# Side-chain swaps in a minibinder for Matrixin

The target is Matrixin from Thomasclavelia, possibly a single domain of it.

Target sequence: MKRNRKKFIILSVLAILLLNTKNLNAYTFWQTGVTNPRAVTVYNVFNTSGYLNSLNYYKKWTNTGIMFATFNNGLSSDVLVNISDIDNGTYGVTTYKSIGKFTIVYYKAFKNASSIVQQETVVHEFGHALGLGHTQTSNESKSVMRALGFNKKAYPLSDDINGIKAKYNF

Starting minibinder sequence: EIEIKSFKIKDLPEFKEIEVEVEDTKPPSGSKKVKKIVKKLWDEGNPPKQLKKYNLIDVTVVESPEDDDKYLNFYVKKK

Modelled complex:
Amino acid sequence: MKRNRKKFIILSVLAILLLNTKNLNAYTFWQTGVTNPRAVTVYNVFNTSGYLNSLNYYKKWTNTGIMFATFNNGLSSDVLVNISDIDNGTYGVTTYKSIGKFTIVYYKAFKNASSIVQQETVVHEFGHALGLGHTQTSNESKSVMRALGFNKKAYPLSDDINGIKAKYNF
Amino acid sequence: EIEIKSFKIKDLPEFKEIEVEVEDTKPPSGSKKVKKIVKKLWDEGNPPKQLKKYNLIDVTVVESPEDDDKYLNFYVKKK
């Protein structure tokens, strides 16, 4: 019993630190994303027809309950998709085109990748169009938005779902 | 027929001399000066090495959620 007071103080400090760490989210935001996640338009601009099985994995974001997407036949779509034969050391890049509008280019490394790597890349790049940055390293196993490497889980994970809900106030 | 290619400015050694101009450009509305310089470099035979087989249609300075770097989006056609 002589040590219980010091144990109690140490346990109280640890409980406060644990509570603080439980409130840390690992997702990050980019400044903006598509304007209406419940009506996202996607247009395949170039060289996409042989990759539709993998490219359609962007629709895995609908399992979060926050996204509904259709194809659009025009350059006015929220997300423009292009596949390139260029070998530049990356699988894909999402860039900001204008308010609520993004461009995604997939490269030769994507074309040569396994189906699961293609599919995870597609989900990752579309998360950027929804306004997510890269997740912090403390939570990489719970996110598709890691900066490097693959979990081989081509769908949004718990950190990603929390990030989208926070981004759009769901 | 038009292809879109996205590159970080710092990954384009042929464009090193304009890196500061690109980093100072506010996308997308601020791309006009960069468009002129890039077109001049292309016309002088100095495109990015990976784009030598392309004609330039347009270029814009853009941002990406991937990182804090500026990107160039090239709109190109194969020669």

Every structure and binding outcome here comes from computational prediction, and none has been measured.

## The binder's strands

Problem: Round 1 makes the swap S6Q in the binder's first strand. How does it compare with the starting design?

Solution: It is predicted to be advantageous and becomes the current lead. Binder Ser6 rests against target Val93 and has a backbone hydrogen bond to Tyr107. Gln6 keeps Val93, reaches Val105, and hydrogen-bonds to Thr95 and Tyr107. The longer amide's reach may outweigh the contacts that binder Lys5 loses with target Ser84 and Ile86, and binder Tyr71 with Thr95.

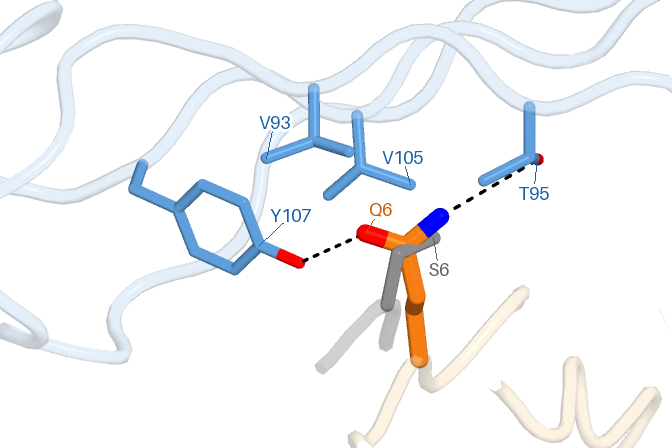
S6Q, with the old side chain gray, the new one orange, and target Val93, Thr95, Val105 and Tyr107 blue. Dashes in these pictures mark polar contacts in a single prediction; only those that persist from model to model count as bonds in the text.

Problem: Round 2 pairs V61L in the second strand with Y75F in the third. What follows?

Solution: The pair is predicted to be strongly advantageous and is carried forward. Binder Val61 has no stable contact, whereas Leu61 grazes target Tyr96 and Lys97. Binder Tyr75 meets target Leu80, and Phe75 adds target Leu75. Dropping the hydroxyl plausibly suits this leucine patch, though neither swap is tested alone.

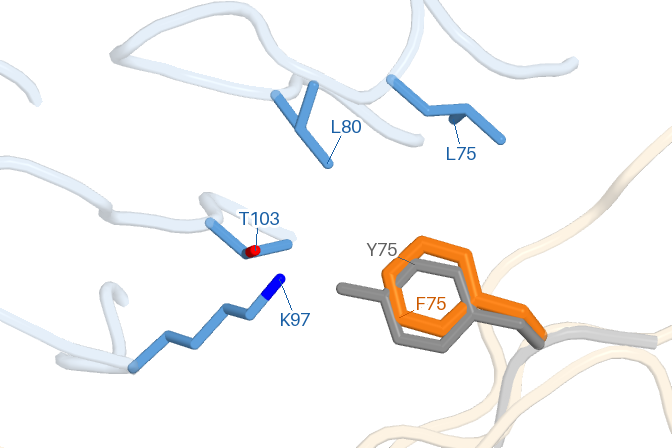
Y75F beside target Leu75, Leu80, Lys97 and Thr103.

## Around target Tyr96 and Phe46

Problem: Round 3 puts P27V in a binder loop. How does it fare?

Solution: The swap is predicted to be damaging, so the current lead stands. Proline and valine both lie against target Tyr96 and Lys97, and these contacts do not explain the decline.

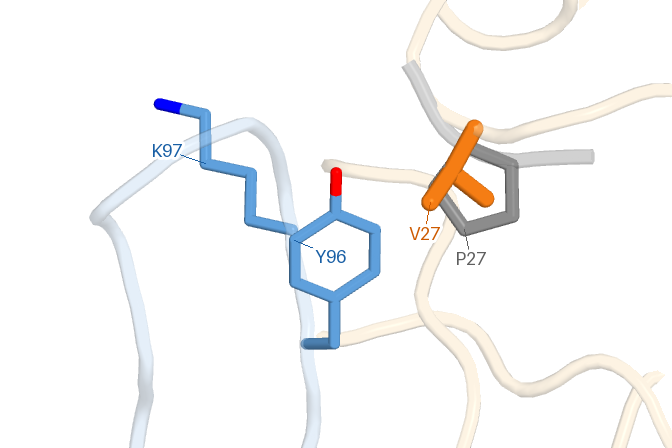
P27V next to target Tyr96 and Lys97.

Problem: What does E3Y, in the first strand, do in round 4?

Solution: It is predicted to be highly damaging and is dropped. Binder Tyr3 leans on target Phe46 just as Glu3 does. Pairing aromatic rings might look attractive, but it brings no new partner, and the cause of the loss is unclear.

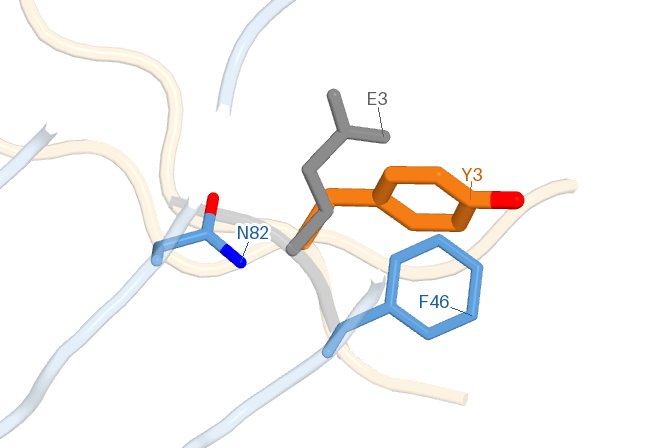
E3Y with target Phe46 and Asn82.

## The target's strands and neighboring histidines

Problem: Round 5 combines I4A in the first strand, L61E in the second and E66D in the following loop. What is the result?

Solution: The combination is predicted to be severely damaging and is not kept. In the current lead, binder Ile4 nestles among target Val45, Leu80, Asn82 and Thr103, with a backbone hydrogen bond to Asn82. Binder Leu61 skims target Tyr96 and Lys97, and binder Glu66 skims His128 and His134. The variant cannot be placed reliably on the target. Shrinking Ile4 could leave a gap, but any of the swaps may contribute.

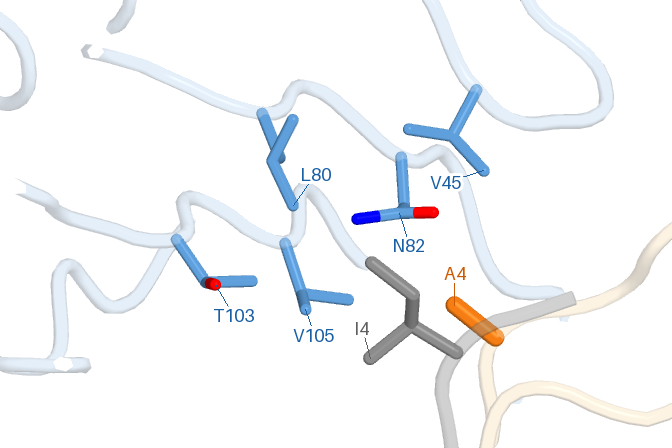
I4A among target Val45, Leu80, Asn82, Thr103 and Val105.

Problem: Round 6 brings Q6L and V62W to the strands and S64I to a loop. How does the design respond?

Solution: These swaps are predicted to be very damaging, leaving the lead unchanged. Beforehand, binder Gln6 hydrogen-bonds to target Tyr107, Val62 lies along target Thr95, Tyr96 and Lys97, and Ser64 brushes target Trp30, Val93, Thr94 and Thr95. No dependable binding arrangement emerges afterward. Leucine's lack of a polar side chain or crowding by the larger residues could be responsible.

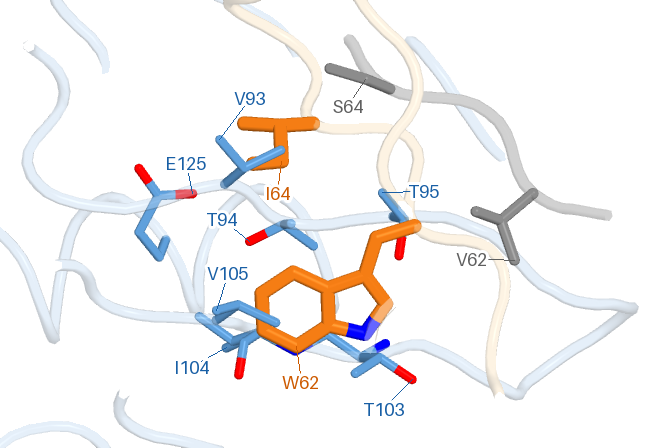
V62W and S64I laid onto the earlier design's pose, with target Val93, Thr94, Thr95, Thr103, Val105 and Glu125.

Problem: Round 7 tries Q6P alone. What happens?

Solution: Proline is predicted to be strongly damaging, and Gln6 stays. Binder Pro6 touches target Val105 but lacks the hydrogen bond to Tyr107, while binder Phe75 loses target Leu75. Proline has neither a polar side chain nor a backbone NH, so it may both remove a useful bond and distort the strand.

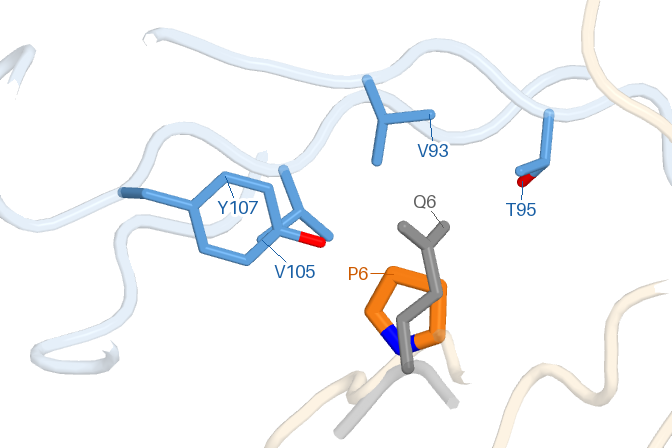
Q6P with target Val93, Thr95, Val105 and Tyr107.

Problem: In round 8, the strand swaps Q6W and E63F join the loop swap P65R. What is their effect?

Solution: Together they are predicted to be severely damaging, and none is retained. In the current lead, binder Gln6 bonds to target Tyr107, and binder Pro65 sits against target Trp30 and His128. Binder Glu63 hydrogen-bonds to target Gln31 and rests on Tyr96, pairing with it backbone to backbone. The variant's placement is too uncertain to assign contacts. Bulky replacements may fit these sites poorly, but their effects cannot be separated.

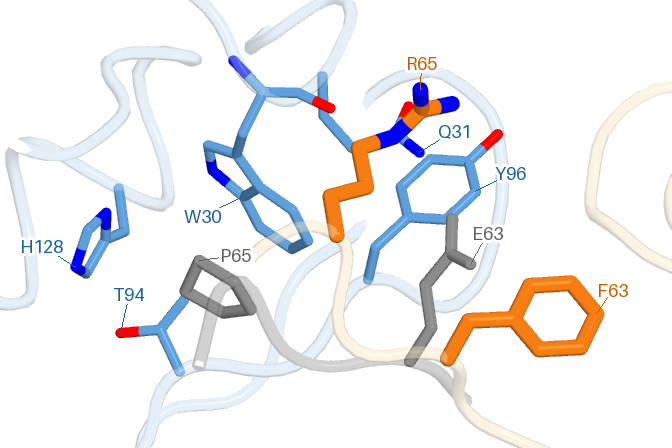
E63F and P65R overlaid on the earlier design's pose, with target Trp30, Gln31, Thr94, Tyr96 and His128.

## From target Val93 to Tyr107

Problem: Round 9 combines V20A in the first helix, P27V in the loop and S31Q in the second helix. Where does this leave the design?

Solution: The set is predicted to be advantageous and becomes the current lead. Binder position 20 has no lasting target contact either way, and position 27 stays against target Tyr96 and Lys97. Ser31 has no steady partner, but binder Gln31 hydrogen-bonds to the backbone of target Lys97, and binder Pro28 gains Tyr96. Since P27V alone is damaging, the benefit presumably depends on its companions, perhaps through glutamine's longer reach.

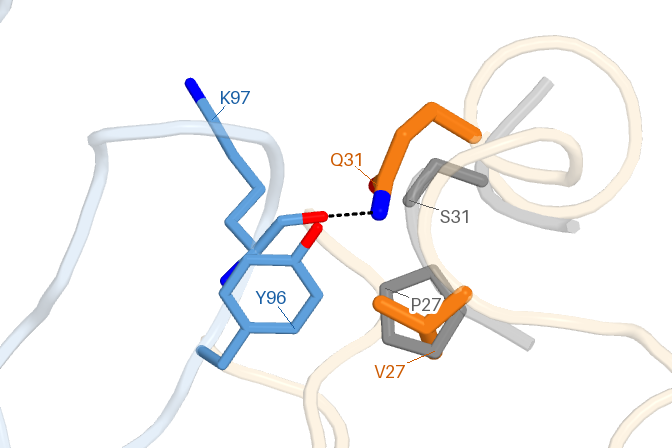
P27V and S31Q beside target Tyr96 and Lys97.

Problem: How does the loop swap S64E fare in round 10?

Solution: It is predicted to be highly damaging, so serine remains. Binder Ser64 lightly touches target Trp30, Val93, Thr94 and Thr95, while the Glu64 variant has no trustworthy docked position. Isoleucine here also belongs to a damaging set, suggesting limited room, although glutamate's charge may matter too.

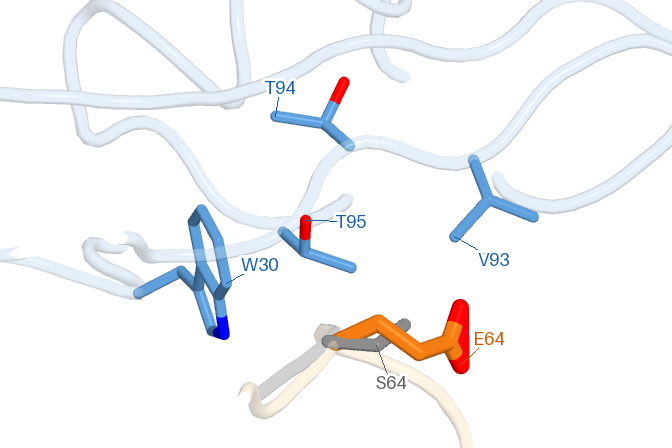
S64E near target Trp30, Val93, Thr94 and Thr95.

Problem: Round 11 makes I4V and Q6N in the first strand. What comes of it?

Solution: The pair is predicted to be very damaging and is set aside. Binder Ile4 fills the site formed by target Val45, Leu80, Asn82 and Thr103, while Gln6 meets target Val105 and bonds to Tyr107. The variant yields no reliable complex. Each swap preserves chemical character but removes a methylene, so reach probably matters at one or both positions.

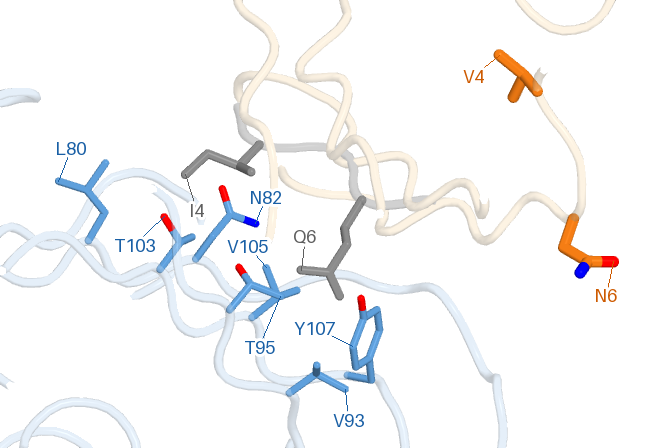
I4V and Q6N laid onto the earlier design's pose, with target Leu80, Asn82, Val93, Thr95, Thr103, Val105 and Tyr107.

Problem: Round 12 places T60F in the second strand. How does it compare?

Solution: This swap is predicted to be damaging, and Thr60 is kept. Either residue contacts target Lys97. Binder Ile2 gains target Leu75, Gln6 gains target Val93, and Ser64 bonds to the backbone of target Thr94. However, binder Val27 loses Tyr96 and Lys97, and Pro28 loses Tyr96. The ring may shift the binder at that loop's expense.

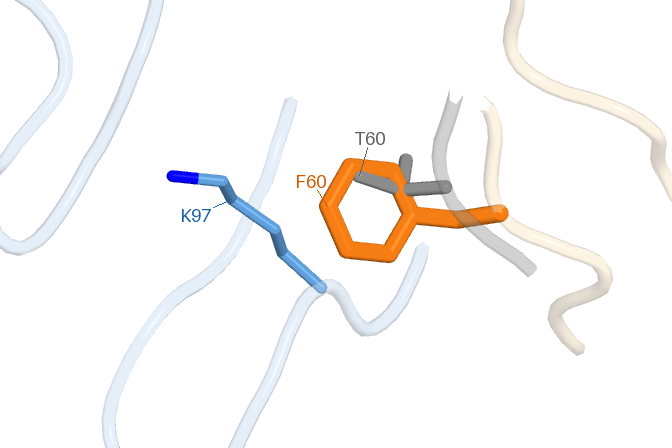
T60F beside target Lys97.

## The binder's N-terminus and second strand

Problem: Round 13 changes the binder's first residue with E1M. What is the outcome?

Solution: Methionine is predicted to be damaging and is not adopted. Both residues touch target Phe46. Binder Gln31 gains packing against target Lys97, and binder Glu63 a hydrogen bond to target Gln31, while binder Gln6 loses Val105. These mixed changes offer no clear explanation.

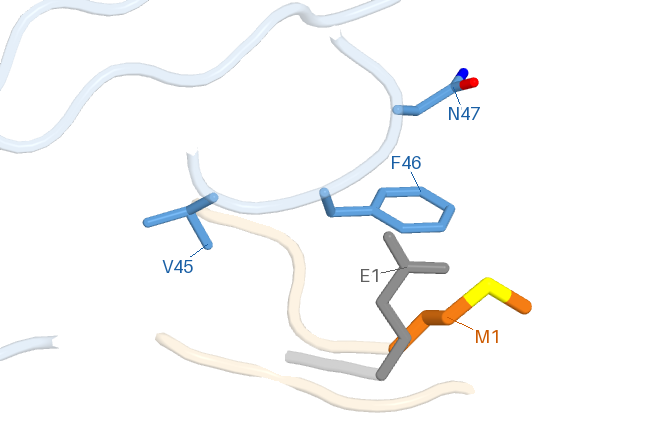
E1M with target Val45, Phe46 and Asn47.

Problem: Round 14 joins I2V near the N-terminus, Q31V in the second helix and E63D in the second strand. How do they fare?

Solution: They are predicted to be strongly damaging, and the current lead holds. Binder Ile2 grazes target Val45, Phe46 and Leu75, whereas Val2 settles against Val45 and Leu75. Binder Val31 loses glutamine's bond to target Lys97, while Asp63 keeps the backbone pairing with target Tyr96. Binder Gln6, Ser64 and Glu66 gain contacts with target Val93, Thr94 and His128 respectively, but Val27 leaves Tyr96 and Lys97, and Pro28 leaves Tyr96. The losses around this loop and helix seem to outweigh the gains.

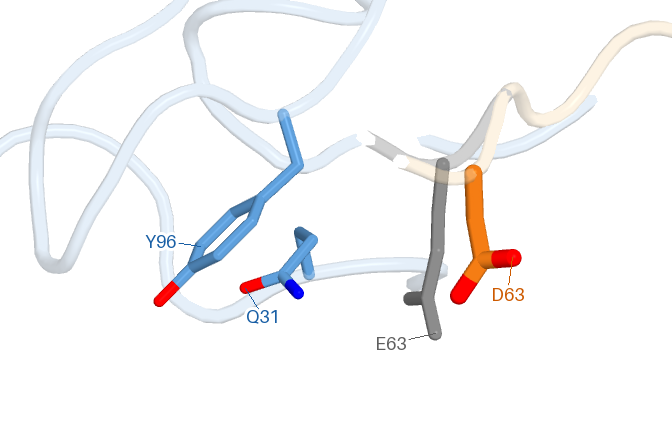
E63D with target Gln31 and Tyr96.

Problem: What does E3V do to the first strand in round 15?

Solution: The swap is predicted to be severely damaging, so Glu3 stays. Binder Val3 still touches target Phe46, but Ile4 loses target Leu80, and Val27 loses target Tyr96 and Lys97. With tyrosine also faring poorly, glutamate's charge or flexibility may matter, although no charged partner is evident.

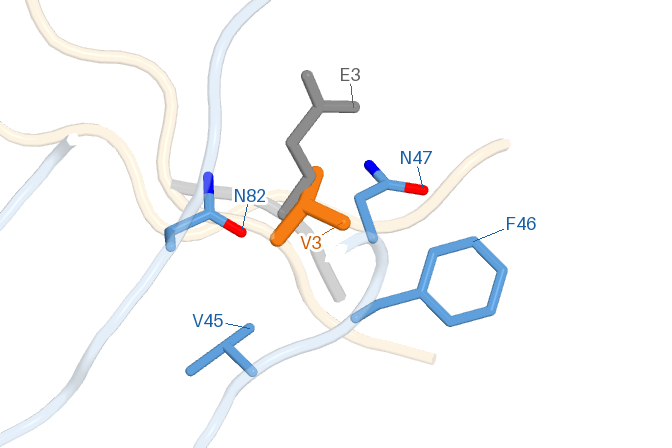
E3V near target Val45, Phe46, Asn47 and Asn82.

Problem: Round 16 tests E63D by itself. What results?

Solution: Alone it is predicted to be damaging, and it is not kept. The backbone bond to target Tyr96 survives. As in round 14, binder Gln6, Ser64 and Glu66 gain contacts while Val27 and Pro28 lose them, so shortening this side chain appears sufficient to shift the interface. The larger decline in round 14 probably involves I2V, Q31V or both.

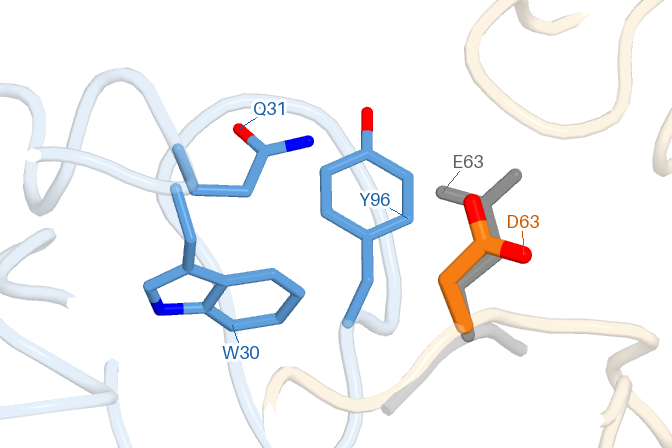
E63D beside target Trp30, Gln31 and Tyr96.

## The whole interface

The best design is the lead from round 9, carrying S6Q, V20A, P27V, S31Q, V61L and Y75F. Together these are predicted to be strongly advantageous over the start, with a confidently modelled interface.

Final sequence: EIEIKQFKIKDLPEFKEIEAEVEDTKVPSGQKKVKKIVKKLWDEGNPPKQLKKYNLIDVTLVESPEDDDKYLNFFVKKK

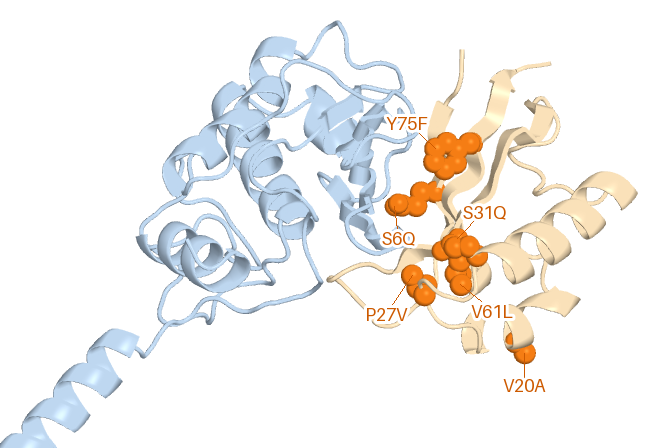
The final complex, with the target pale blue, the binder pale orange, and side chains that differ from the start as orange spheres.

On the binder's first strand, the predictions favor a full-sized hydrophobic Ile4 against target Val45, Leu80, Asn82 and Thr103, and a long polar Gln6 reaching Tyr107. Beside target Phe46, they prefer glutamate at binder positions 1 and 3 to the more hydrophobic residues tried.

Along target Thr95 to Lys97, they favor compact Thr60 and Val62, Glu63 pairing with the Tyr96 backbone, and Asn73 bonding to Thr95. Nearby, the favored design keeps Ser64 small and Pro65 against target Trp30 and His128. Nonpolar Phe75 covers target Leu75 and Leu80, a choice supported only together with Leu61. Binder Val27, Pro28 and Gln31 hold the Tyr96 to Ser98 stretch, though Val27 is favored only alongside Ala20 and Gln31.

The predictions argue against proline at position 6, a bulky ring at 60, aspartate at 63, glutamate at 64, and shortening 4 and 6 together. They also disfavor variants that gain contacts elsewhere while the binder's Val27 loop loses its hold on target Tyr96 and Lys97.